Side-chain swaps in a minibinder for an ArnR1-like protein

Our target is an ArnR1-like winged helix-turn-helix domain-containing protein from the DPANN group, or possibly one domain of it. The site we are looking at combines helices and loops, with aromatic and aliphatic side chains among charged ones.

Here is the target: MREEERAWILFKLLRHWGGKHTSLDNLPKGQPKNVAKQIKEACKEMIKDGLILSKPTHYGLEISLNPRRKKEIIEIVSKYYDIPFDIF

And here is our starting minibinder, 89 residues long: MDEILKKLERQVELFEKRVGNSPEKFAFNGEGLVYVIEIVLEEYKKDPKKTDKQKKRFKKIIRKAKKIAKKFGKKYEDEFQELIDLVDN

Backbone model:
């Protein structure tokens, strides 16, 4: 479950925002409340791991993918989503 | 295209197993699958050598995902139907 959630978070940041900055609160939108909590906790763990970068603001935490960890991010996503990354 | 569609078929099979009857697992696995289908659709649209056989195969794969999504709500079923319609356009 936890690795599946990590892969989903990284894929959403990669596909939806192209790895650019977004707010942590945007990440779980459209998900049930209990799933949203799990997503936020998993994201905070990936910030500690260095896969996700964070920047505190007046309105909350902004997050982005760490561009120095791109290969590792793609490996994590590819375990759960069999997509042709080389096409993009 | 054939290898991409083969991978998508496997992705839908994994999706079905991962989700089971769990609305919680469907909520995030379904969104991920929509993103995968959108990527494949972009490649399908760009492919000047795509065939009618590949079109039928692509639509069949999405219909399988649609049937699974129907268990979780009309809005999710409709989301996959929109993707099916885009294959024709």

Every structure and outcome here reflects a prediction model's view of the interface, and none is a lab measurement. Each mutant is made from the best design so far, which I call the working design, and is compared with it.

1. We begin with E31Y, in the binder's second helix. The starting design has no reliable placement on the target, so I can't assign the glutamate any contacts. The resulting mutant is predicted to be a looser binder than the working design. It has no reliable placement either, leaving the result unexplained, and we keep E31.

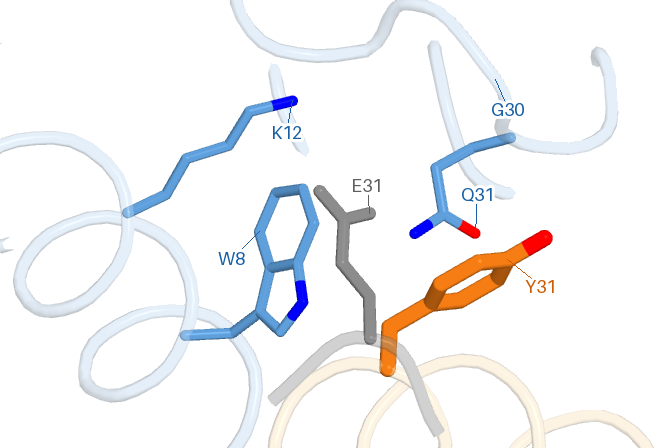
The binder's E31Y swap, with the old side chain in gray, the new one in orange, and target W8, K12, G30 and Q31 in blue. These views use one predicted model apiece and draw its polar contacts as dashes; a bond that most other predictions lack is treated as absent in the text.

2. Q11Y replaces a glutamine in the binder's first helix, whose partners are likewise unknown. With this swap, predicted affinity decreases. The tyrosine has no trustworthy contacts to tell us why, and Q11 stays.

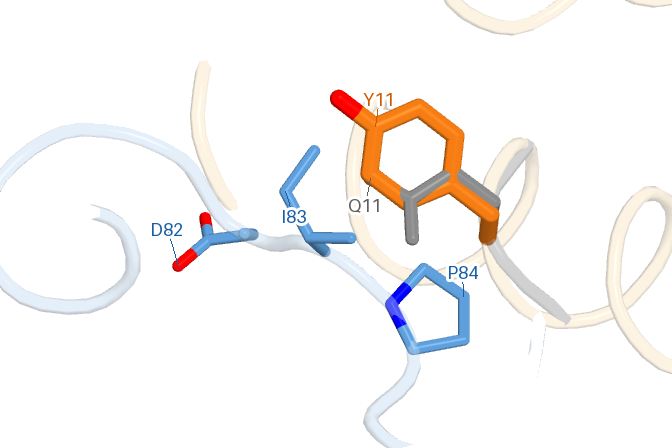
Q11Y near target D82, I83 and P84, with the old binder laid onto the new pose.

3. Y35F removes a hydroxyl in the binder's second helix, again with no contacts to go on. In summary, predicted binding moves in neither direction. The docking remains uncertain, so we learn little about the hydroxyl and keep the tyrosine.

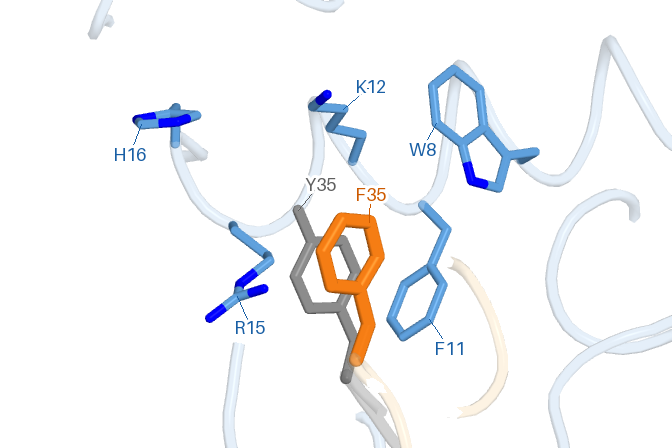
Y35F with target W8, F11, K12, R15 and H16.

4. R18M trades a charged residue in the first helix, its partners still undefined, for a hydrophobic one. On assessment, the mutant is predicted to underperform the working design. Without a dependable complex I can offer no reason, and R18 stays.

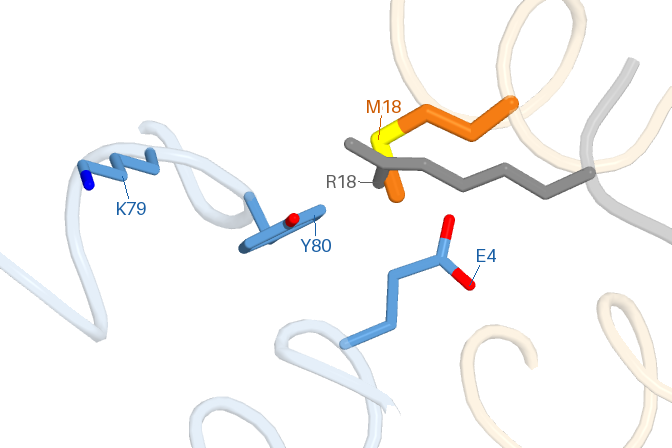
R18M with target E4, K79 and Y80.

5. E43I puts isoleucine in place of a second-helix glutamate that has no assignable contacts. Should we adopt it, the target is expected to be held more tightly. The binder now docks confidently, with I43 against target P84. A hydrophobic side chain plausibly suits that proline ring better than a charge does, and we carry E43I forward.

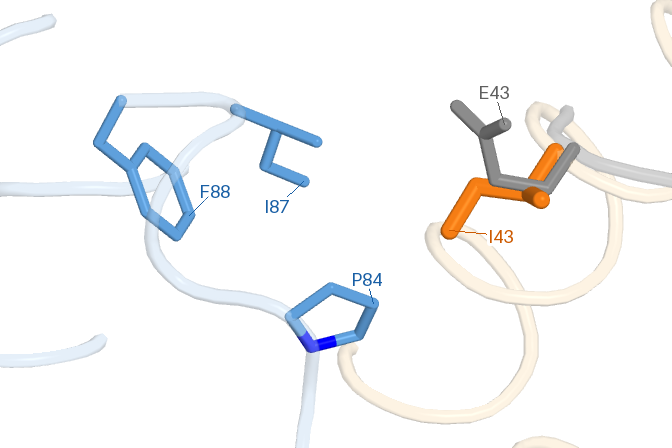
E43I with target P84, I87 and F88.

6. Now consider F28P. The binder's F28, in the second helix, rests against target M1, E4, E5 and W8, with a backbone hydrogen bond to W8. The mutant comes out as a far looser binder in the prediction. It no longer settles into a credible position, perhaps because proline both removes much of the packing surface and strains the helical backbone. We set it aside.

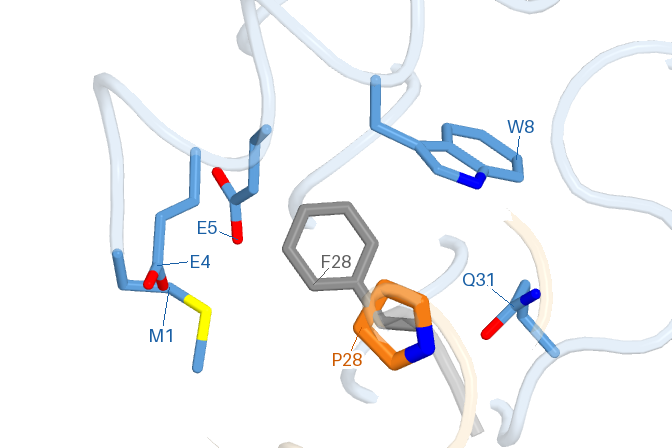
F28P laid onto the earlier design's pose, with target M1, E4, E5, W8 and Q31.

7. Q11R changes the binder glutamine that we can now see lying against target loop residues Y81 and D82. With arginine there, affinity is expected to fall sharply. The docking becomes uncertain, so any explanation is tentative: the longer side chain may not fit, despite the acid nearby. We keep Q11.

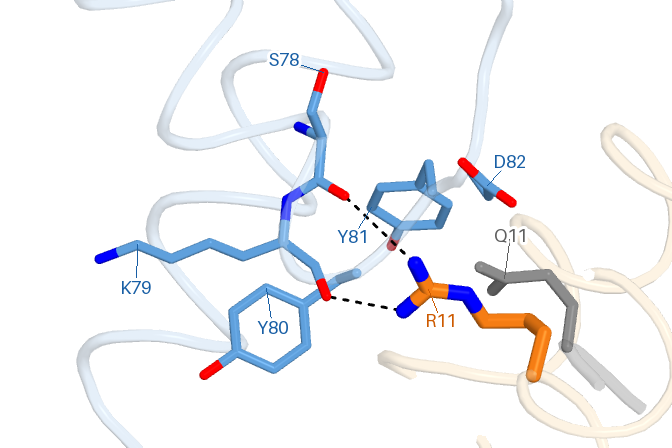
Q11R with target K79, Y80, Y81 and D82.

8. Y35M replaces a binder tyrosine that touches target F11, K12, R15 and H16 and hydrogen-bonds to H16. The direction of predicted binding is upward. Methionine keeps the first three partners and gives up H16. Its flexible, nonpolar chain may fit better between the aromatic ring and the hydrocarbon stems of the two basic residues. Y35M joins the working design.

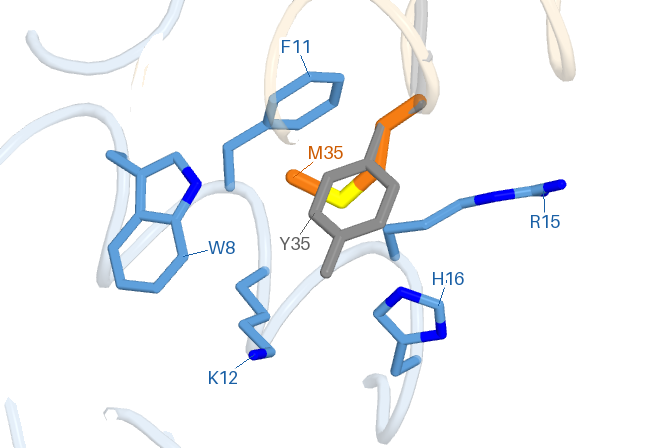
Y35M with target W8, F11, K12, R15 and H16.

9. F28I exchanges a ring for a branched side chain. At this point the binder's F28 contacts target E4, E5 and W8, with backbone hydrogen bonds to W8 and Q31. As modelled, this mutant outperforms the working design. Isoleucine loses those bonds but nestles among target M1, W8, V35 and I39, which suggests that reaching this hydrophobic cluster matters more. We keep I28.

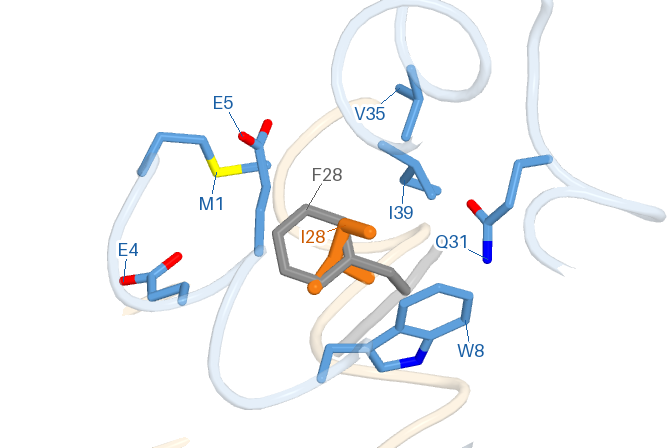
F28I with target M1, E4, E5, W8, Q31, V35 and I39.

10. We return to E31Y. The binder's glutamate now lies against target W8, forms a salt bridge with K12 and hydrogen-bonds to Q31. Should tyrosine take over, the computed hold on the target tightens. Y31 contacts both W8 and K12 and hydrogen-bonds to K12, while binder I28 adds contacts with target E4 and E5. The ring's broader surface probably repays the lost salt bridge, and we carry it forward. Notice that the same swap hurt the starting design: its value seems to depend on the surrounding interface.

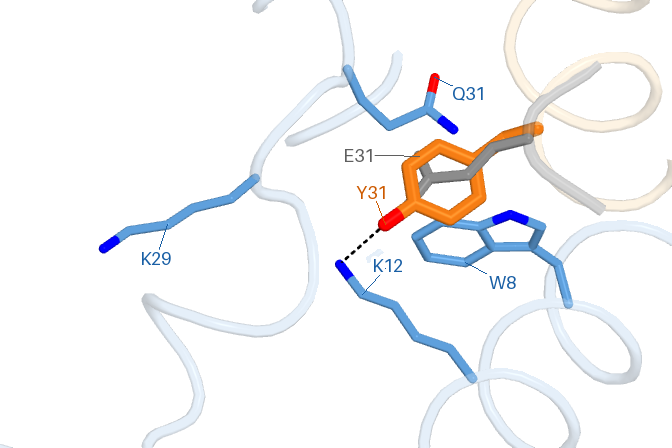
E31Y with target W8, K12, K29 and Q31.

11. A27P alters a second-helix alanine that touches target P32 and makes a backbone hydrogen bond to target Q31. The result is a far looser predicted binder. Proline touches target P32 and V35, but that hydrogen bond disappears. Binder E24 also loses target N34 and V35, and binder N29 loses target E4. Proline likely shifts this stretch of helix, at a cost that new contacts elsewhere don't cover. A27 stays.

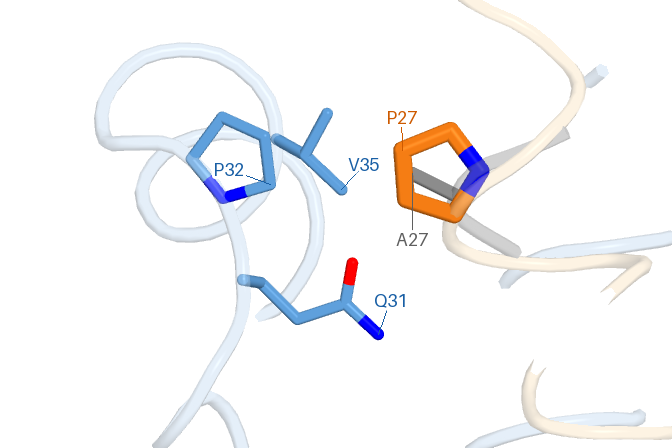
A27P with target Q31, P32 and V35.

12. Q11H replaces the binder glutamine, which now lies against target D82 and hydrogen-bonds to its backbone. With histidine, computed affinity decreases. H11 touches target Y81 instead, and binder R18 gains a hydrogen bond to the backbone of target Y80. Since tyrosine and arginine also lose ground here, glutamine's reach and amide group appear well matched to this loop. We retain it.

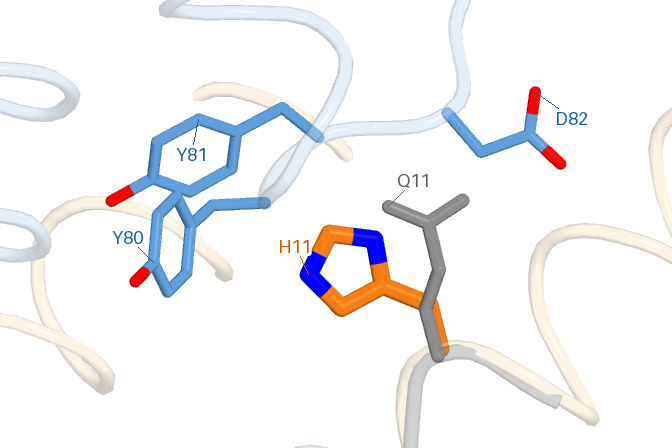
Q11H with target Y80, Y81 and D82.

13. V36R changes a second-helix valine that sits among target F11, Y81 and I83. Predicted binding heads steeply downward. No dependable complex remains, presumably because this hydrophobic patch cannot accommodate a long, charged side chain. We keep V36.

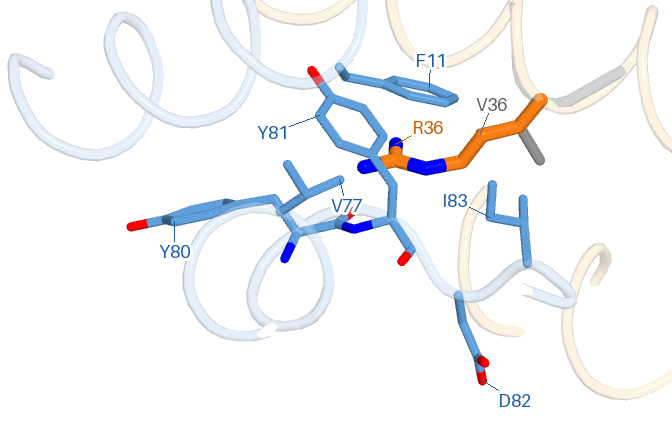
V36R laid onto the earlier design's pose, with target residues including F11, Y81 and I83.

14. S22N falls in a binder loop, where serine makes no consistent contact with the target. The mutant is predicted to perform like the working design. Asparagine also finds no lasting partner, and a new salt bridge between binder K25 and target E4 brings no evident benefit. S22 stays.

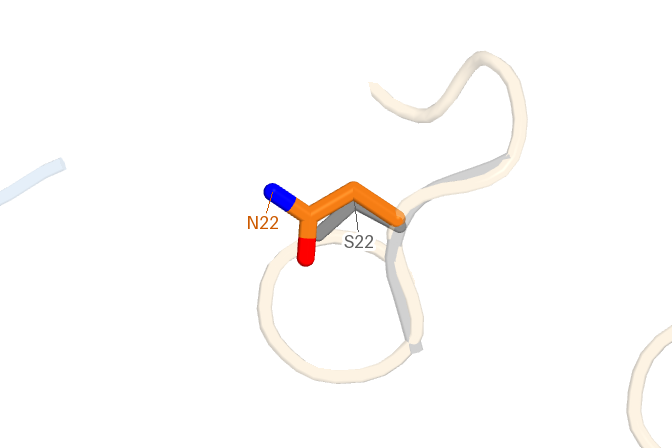
S22N, with no target residue close enough to be drawn.

15. E24G removes a second-helix side chain that hydrogen-bonds to target N34 and leans on target V35. Should we make this swap, the target is expected to be held more weakly. Glycine only grazes target M1 and V35. The lost contacts and glycine's tendency to loosen helices could both contribute, and we keep E24.

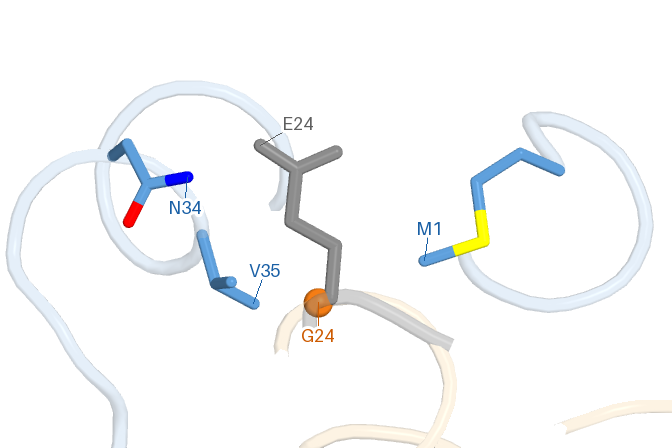
E24G with target M1, N34 and V35.

16. I28F restores phenylalanine where the binder's isoleucine touches target M1, E4, E5, W8, V35 and I39. This mutant is modelled as a far looser binder. The ring keeps most of those partners but loses M1 and E4. Nearby, binder A27 leaves target P32, and binder E24 trades target N34 and V35 for M1 and Q38. The bulkier ring seems to displace its neighbours, and I28 stays.

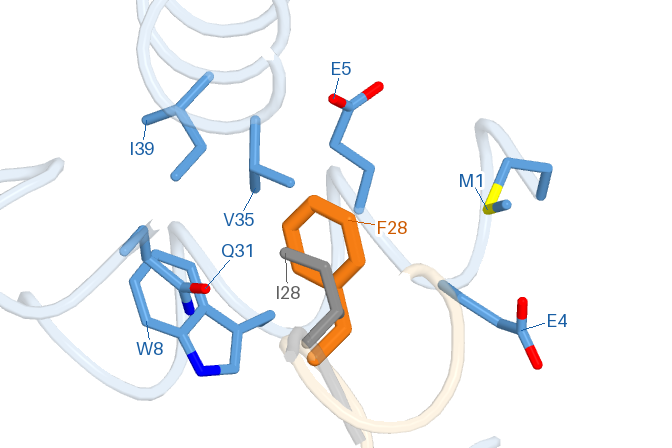
I28F with target M1, E4, E5, W8, Q31, V35 and I39.

17. K49D reverses a charge in a binder loop, where lysine has no regular target partner. Predicted binding shows essentially no change. Aspartate finds no partner either, which is probably why the charge matters so little. We leave K49 in place.

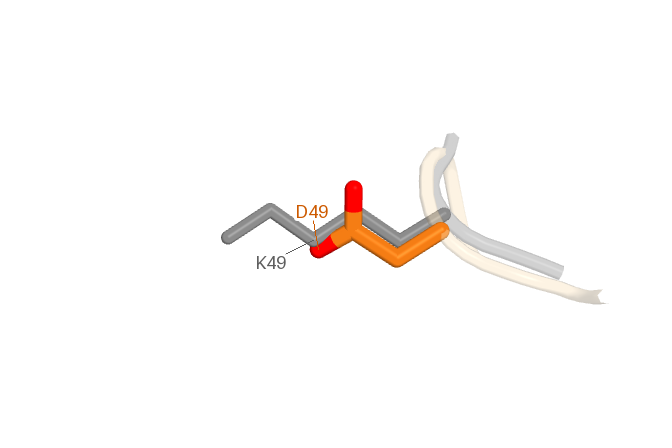
K49D, with no target residue near enough to be shown.

18. M35K puts lysine where the binder's methionine meets target F11, K12 and R15. This mutant is predicted to underperform the working design by a wide margin. Lysine keeps only F11. Binder E38 loses its salt bridge to target R15, and binder I39 loses target R15 and I87. Repulsion from the target's K12 and R15 is a likely cause, and we keep M35.

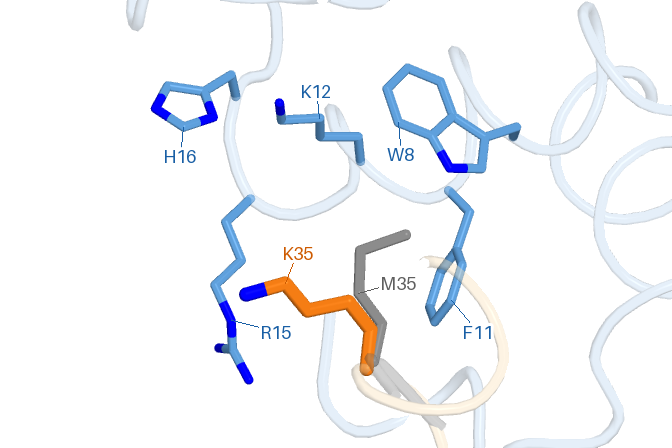
M35K with target W8, F11, K12, R15 and H16.

The best design overall carries F28I, E31Y, Y35M and E43I. It has a confidently modelled interface and is predicted to bind far better than the start.

Here is its sequence: MDEILKKLERQVELFEKRVGNSPEKFAINGYGLVMVIEIVLEIYKKDPKKTDKQKKRFKKIIRKAKKIAKKFGKKYEDEFQELIDLVDN

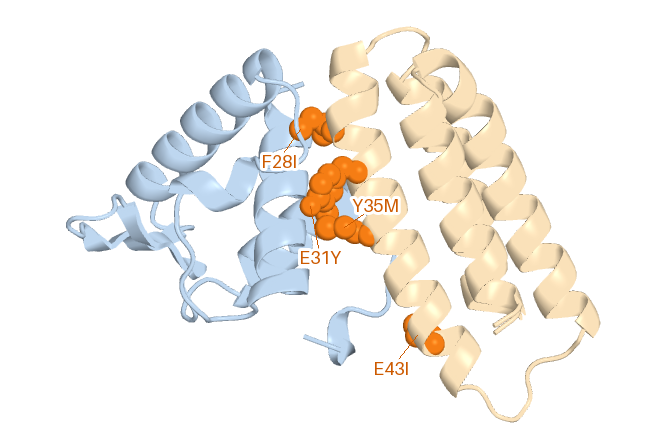
The whole final complex, with the target in pale blue, the binder in pale orange, and side chains that differ from the start as orange spheres.

So what does this target want? The predictions favor a largely hydrophobic face on the binder's second helix. That means a branched isoleucine at 28 for the target's cluster around W8, V35 and I39, and a flexible, uncharged methionine at 35 beside target F11, K12 and R15. It also means a small nonpolar residue at 36 for target F11, Y81 and I83, and isoleucine at 43 against target P84. With that face in place, tyrosine is favored at 31, against target W8 and K12.

Around this core, the predictions favor keeping binder Q11 for the backbone of target D82, and binder E24 for target N34. Binder I39 adds packing, while salt bridges join binder K7 to target D82 and binder E38 and E42 to target R15, though no swap tests those positions. They disfavor proline at 27 or 28, phenylalanine at 28, glycine at 24, bulkier residues at 11, and positive charge at 35 or 36. The swaps at loop positions 22 and 49 make little predicted difference.